Engineer: The surface this minibinder is meant to cover is a patch of helices, strands and loops on an ASCH domain-containing protein from Lactobacillales.

Target: MNQVEFYIKKFKNEHPEYTNKDIQAFAFGGGEAMASELARLVVMGEKCGTTSLYQLYKLENVEIPEVDDMSVVLDGRGNPTSIIKNTVVEVLKFKDITEHHARTEGEGDKTLDYWRNAHITFFTEAYKGRQDIKFDWESLVVFETFKVIYE

Starting binder: NEERLRWARLFRPGYSATFKLKDGTVLKGARLLSFDRDTRRFTVKQSNEPPMEVSEDDIADLKPFPRYP

Backbone model:
Amino acid sequence: MNQVEFYIKKFKNEHPEYTNKDIQAFAFGGGEAMASELARLVVMGEKCGTTSLYQLYKLENVEIPEVDDMSVVLDGRGNPTSIIKNTVVEVLKFKDITEHHARTEGEGDKTLDYWRNAHITFFTEAYKGRQDIKFDWESLVVFETFKVIYE
Amino acid sequence: NEERLRWARLFRPGYSATFKLKDGTVLKGARLLSFDRDTRRFTVKQSNEPPMEVSEDDIADLKPFPRYP
Repeated sequence: MNQVEFYIKKFKNEHPEYTNKDIQAFAFGGGEAMASELARLVVMGEKCGTTSLYQLYKLENVEIPEVDDMSVVLDGRGNPTSIIKNTVVEVLKFKDITEHHARTEGEGDKTLDYWRNAHITFFTEAYKGRQDIKFDWESLVVFETFKVIYE
Repeated sequence: NEERLRWARLFRPGYSATFKLKDGTVLKGARLLSFDRDTRRFTVKQSNEPPMEVSEDDIADLKPFPRYP
């Protein structure tokens, strides 16, 4: 049993109402340092949201996230740091992200300008050279709002 | 052995990945949970399925990509 599976088992033992819940795991960011910092912001209550490209779910043949979905947040070394639970899920155009979304995501200075620049940089660089992925201001994003339910 | 550890170097926790296995099996949208250095196995999670293991020796191609900034 790997440490992520053990962490989930420990959580379910302490919270048996979730015994049958499907709990995924992931790390934020594009690298070790960023993943660890964003995991820390989640634990501290500063980061309460995340954004992904809608088209990736279709390309990967997986369902988009839903309210009440639960995930283990990993740091940049793959260590579990917390379990989050989605409270809101929105599908909207990248250009329609608001100041409230940026504050909810909780990164940098929490401004919309920071949010836009960071996500343009990330999505452009992360999918550079992928002809099957198109990113621009009209692209649909999935915005998940979540809360920490376990540490 | 460094060349044989090529797929392990592509592990990024939380990335989605497409695995193409030597037997022709394709696993799309698998989330990378862990890599065990002793057994050389990835543990991956597809939506609504139990986690499963993929041996590095069975991989023909692995294409990880980030989902979350």

What is the evidence for how it binds?

Analyst: Every structure and outcome here is computed, with verdicts drawn from modelled interfaces and none from measurement. The starting binder has no reliable placement on the target. Each mutant is compared with the reference, the best design so far.

Engineer: Take binder swaps Y15M, F65V, Y68A and P69V together.

Analyst: Predicted affinity falls. Position 15 is in the first strand and the others are in the C-terminal tail. Three aromatic rings go, but neither design docks convincingly, so no lost contact can be blamed.

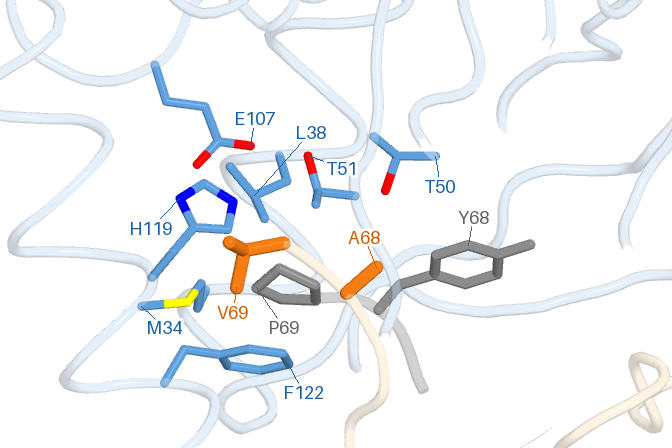
Binder swaps P69V and Y68A near target T50, H119 and F122, with old side chains gray, new ones orange and target residues blue. These views use one predicted model apiece and draw its polar contacts as dashes; the discussion ignores those that don't recur across predictions.

Engineer: What about Y68G alone?

Analyst: It is expected to hurt. Glycine removes the ring and makes the tail more flexible, though the placement is too uncertain to say which matters.

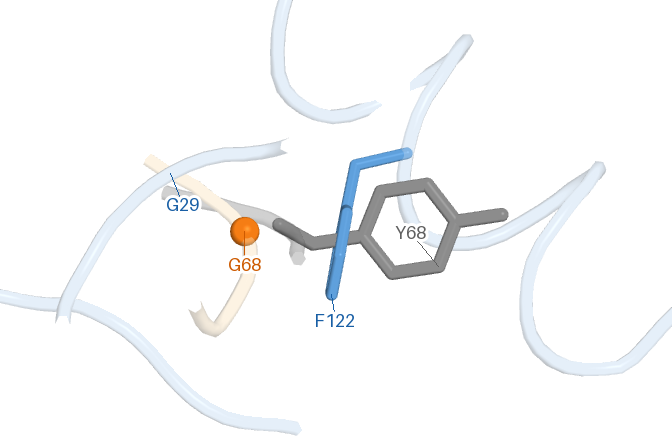
Y68G with target G29 and F122.

Engineer: And G14V, S16D, G29K and Y68W?

Analyst: The predicted effect is negative. The mutant adds a branched side chain and an acid to the first strand, a positive charge to a loop and a larger ring to the tail. It remains unplaced, and the four effects cannot be separated.

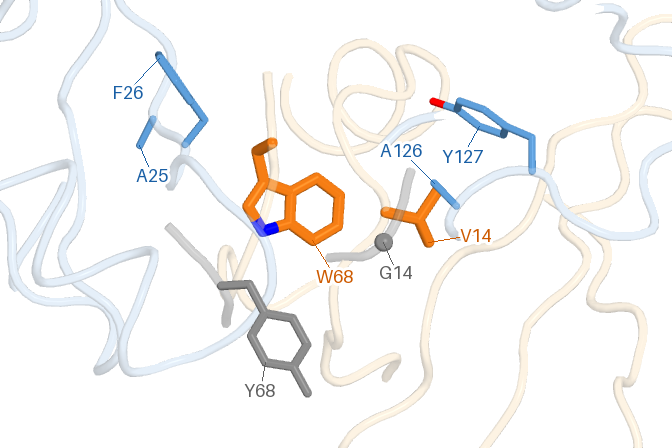
Y68W and G14V with target A25, F26, A126 and Y127.

Engineer: Suppose the only swap is S16Y.

Analyst: That is predicted to impair binding. A small strand residue becomes a bulky aromatic, with no dependable contacts to explain the result.

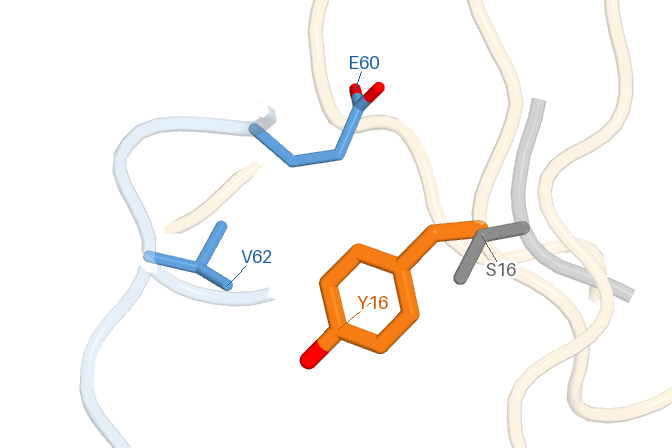
S16Y with target E60 and V62.

Engineer: How does its neighbor Y15N fare?

Analyst: Predicted affinity drops. Asparagine generally suits strands less well than tyrosine, but without a trustworthy complex that is only a possible cause.

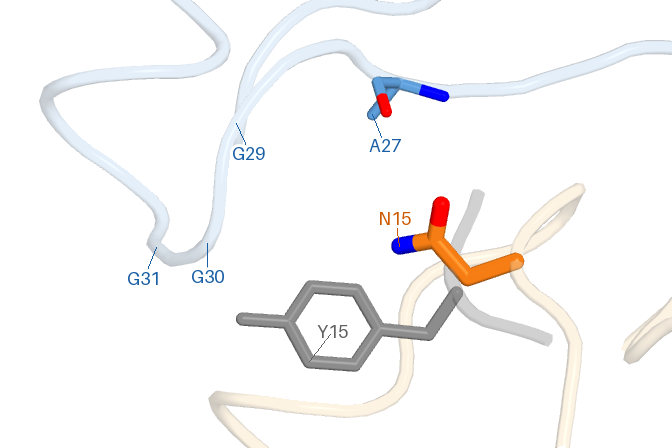
Y15N with target A27, G29, G30 and G31.

Engineer: What comes of G14L, T43S, S47N and R67F?

Analyst: They are expected to hurt as a set. The first strand and the tail gain hydrophobic bulk, while the fourth strand and the following loop get modest polar changes. The binder still finds no clear site, and the starting design remains the reference.

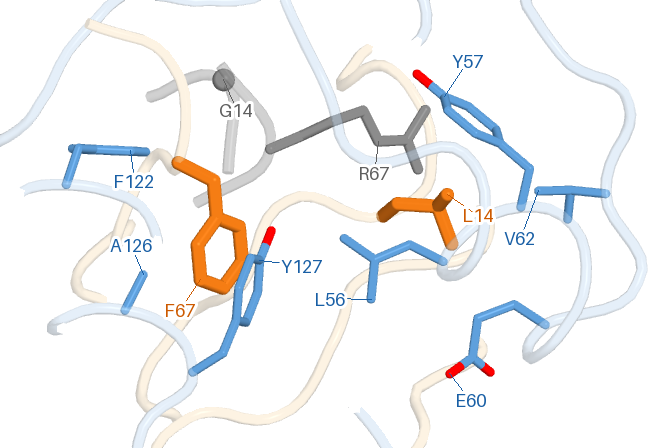
R67F and G14L with target Y57, E60, F122 and Y127.

Engineer: Consider P13F, K28M, S47R and P69H, all in binder loops.

Analyst: Predicted affinity rises sharply, and the binder now has a well-defined position. Its F13 lies against target L74, R77 and G78, and its M28 against target E60 and N61. Binder R47 forms salt bridges with target E66 and D69. At the tail's tip, H69 hydrogen-bonds to target E107 and rests on H119 and F122.

The chemistry looks complementary, with a positive charge meeting acids and a polar ring meeting both an acid and aromatics. No single swap can take the credit, and all four carry forward in the new reference.

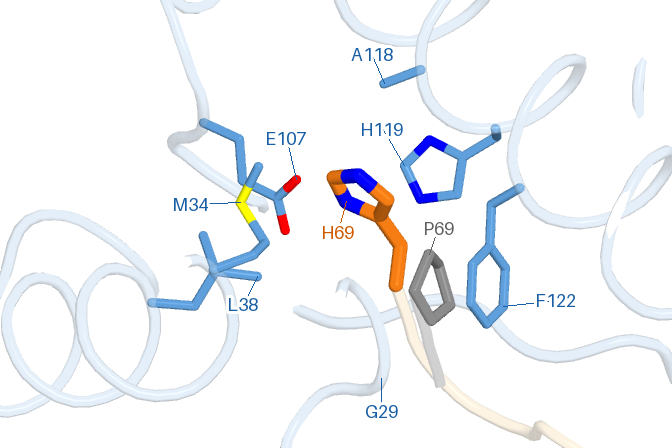
P69H with target E107, H119 and F122.

Engineer: From there, what does S16K do?

Analyst: It is predicted to impair binding severely. Binder S16 hydrogen-bonds to target E60, and with lysine the complex is no longer reliably placed. Lysine might seem a natural partner for glutamate, but this strand position probably needs a short side chain.

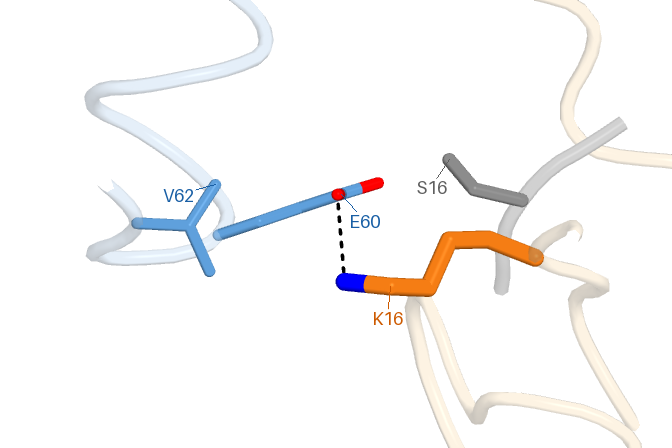
S16K with target E60 and V62.

Engineer: How about F13P, K63E, Y68K and H69I?

Analyst: The predicted effect is strongly negative. Back as proline, binder position 13 only grazes target L74 and G78. In the sixth strand, K63E relieves a like-charge approach to target R130 but gives up the salt bridge to D132, leaving no stable contact.

Binder Y68 lies against target F26, F28, T50, S52 and E144, and hydrogen-bonds to E144. Lysine makes a salt bridge there but loses F28. Binder I69 packs into the hydrophobic surroundings of target L38, A118 and F122, yet cannot hydrogen-bond to E107. Binder M28, P64 and F65 also lose contacts. The gains apparently fail to cover the losses, though the blame cannot be divided.

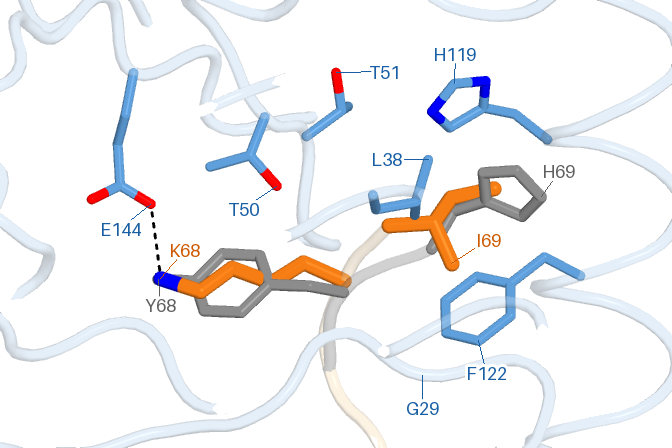
H69I and Y68K with target L38, T50, H119, F122 and E144.

Engineer: What happens with S16Y, A17R, Q46N and K63Q?

Analyst: Predicted affinity falls steeply, and the docking becomes uncertain. In the reference, binder A17 only brushes target E60, as loop residue Q46 does target Q24. The swaps put two large side chains beside E60 and remove the charge that pairs with target D132. Either could contribute.

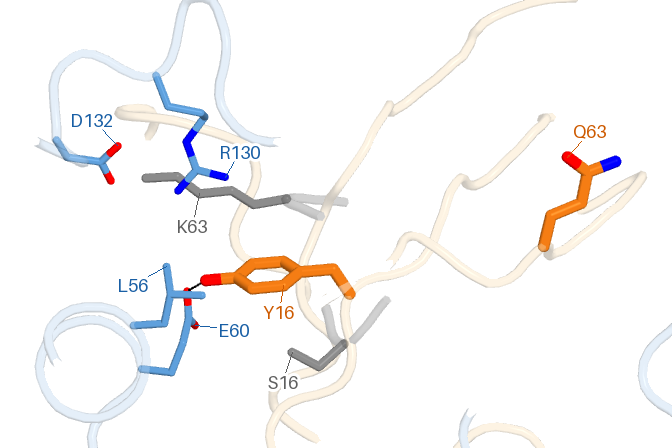
S16Y and K63Q with target E60, R130 and D132.

Engineer: And R47Q by itself?

Analyst: It is expected to hurt badly. Glutamine is polar but neutral, so it cannot replace the arginine's salt bridges to target E66 and D69, and the binder loses its defined position. This acidic patch appears to need a positive partner.

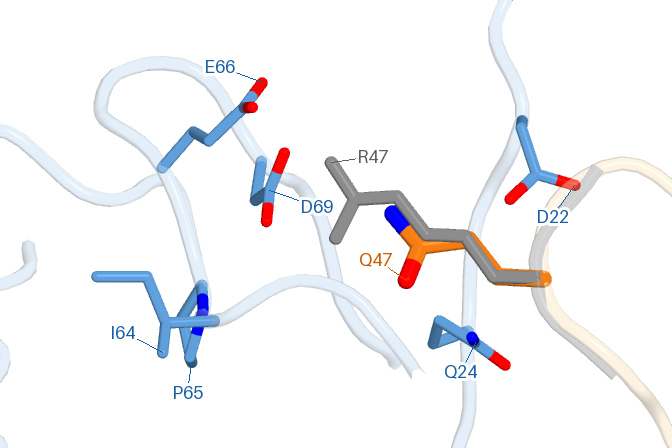
R47Q with target P65, E66 and D69.

Engineer: What does F13Y do?

Analyst: The predicted effect is negative and large, with no credible docking left. The swap adds just a hydroxyl to the ring that sits against target L74, R77 and G78. That spot may lack the room or a hydrogen-bond partner for it, although the contacts do not establish why.

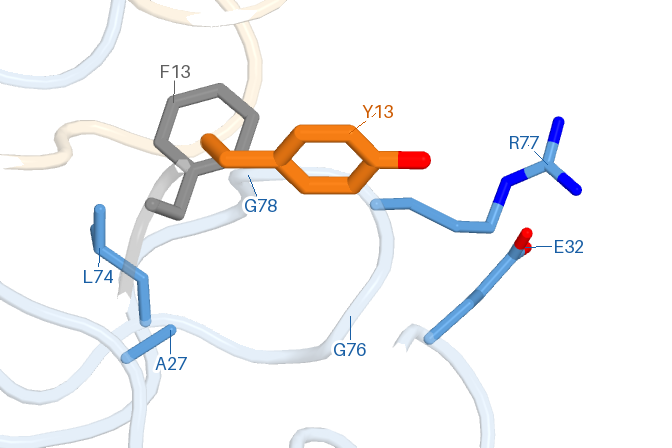
F13Y with target L74, R77 and G78.

Engineer: How does Q46R compare?

Analyst: It is predicted to improve binding and becomes the reference. Like the glutamine, the arginine makes only glancing contact with target Q24, so its own contacts do not explain the gain. Farther off, binder H69 adds a backbone-to-backbone hydrogen bond with target G29. Extra positive charge may suit this acidic surface, but that is an inference.

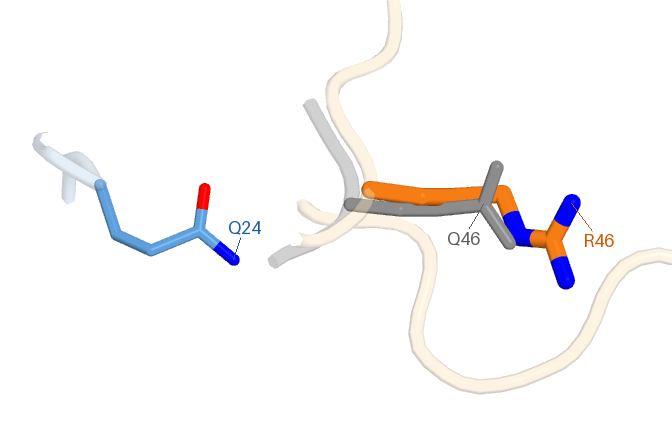
Q46R with target Q24.

Engineer: With R46 in place, what does S16Y do alone?

Analyst: Predicted affinity plunges. The serine's hydrogen bond to target E60 goes, along with any reliable placement. Tyrosine also has a hydroxyl, but holds it much farther from the backbone. Together with the lysine result, this suggests that size matters here.

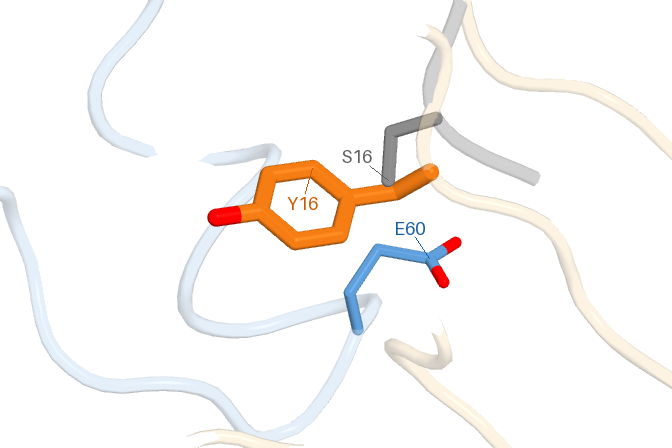
S16Y with target E60.

Engineer: What about G29E in the binder?

Analyst: That is expected to hurt greatly, leaving the complex unresolved. This loop glycine just skims target E60 and V62. Glutamate may bring like charges together, crowd the interface or disfavor a backbone shape that glycine allows. A residue with little contact can still be hard to replace.

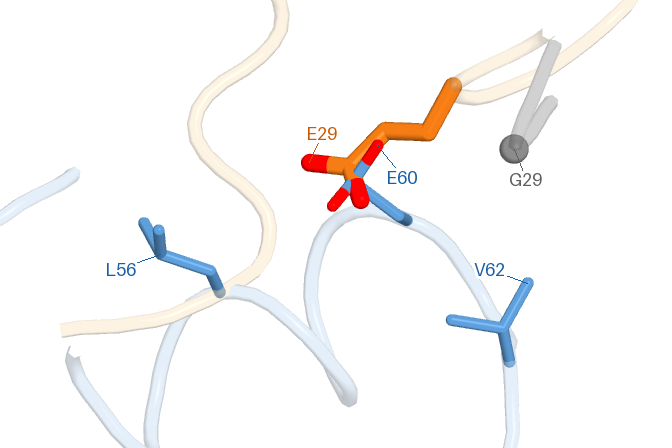
G29E with target L56, E60 and V62.

Engineer: And Y68G on the current reference?

Analyst: It is predicted to impair binding heavily. Glycine keeps the backbone hydrogen bond to target G29 but loses the packing on F26, F28, T50, T51, S52 and E144, as well as the hydrogen bond to E144.

The binder shifts, so its F13 leaves target R77 and G78 and its S16 lets go of E60. Binder L33 and F65 pick up contacts with target N2 and L56, while binder R12 comes unfavorably close to target R77. The tyrosine seems to anchor the whole arrangement.

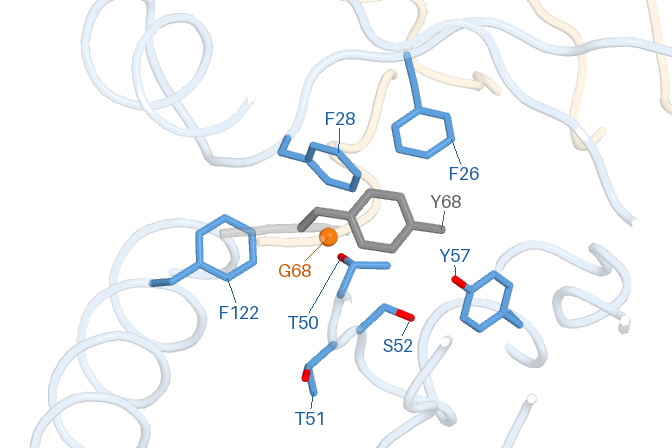
Y68G with target F26, F28, T50, T51 and S52.

Engineer: Which design comes out best overall?

Analyst: The one carrying P13F, K28M, Q46R, S47R and P69H. Its modelled interface is well defined, and its predicted binding is far better than the starting design's.

Final binder: NEERLRWARLFRFGYSATFKLKDGTVLMGARLLSFDRDTRRFTVKRRNEPPMEVSEDDIADLKPFPRYH

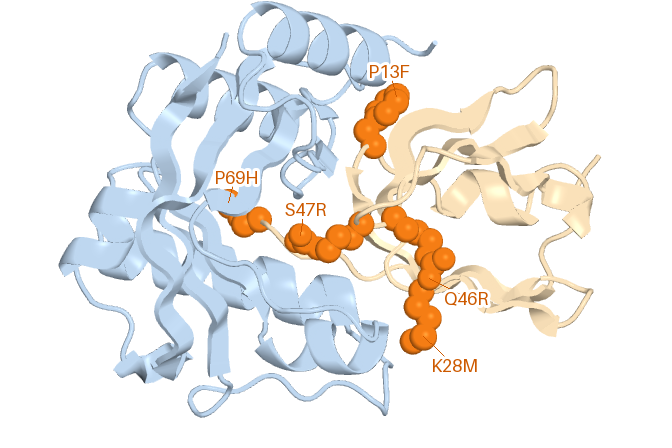
The whole final complex, with the target pale blue, the binder pale orange and side chains that differ from the start as orange spheres.

Engineer: So what does this target want from a binder?

Analyst: The predictions favor an aromatic tail, with binder Y68 against target F26 and F28 and hydrogen-bonded to E144, and binder H69 bridging target E107, H119 and F122. Just upstream, binder F65 and P66 cover hydrophobic residues including target L59 and Y127, while binder R67 pairs with target E60.

Elsewhere they favor binder F13 against target R77 and G78, a small polar S16 facing target E60, and a positive R47 facing target D69. Arginine is also preferred to glutamine at binder position 46. Binder M28 and H69 fit their surroundings, but neither is tested alone.

The swaps to avoid, by these predictions, put a long or bulky side chain at binder position 16, a hydroxyl on the ring at 13 or glutamate at 29, or remove the charge at 47 or the ring at 68.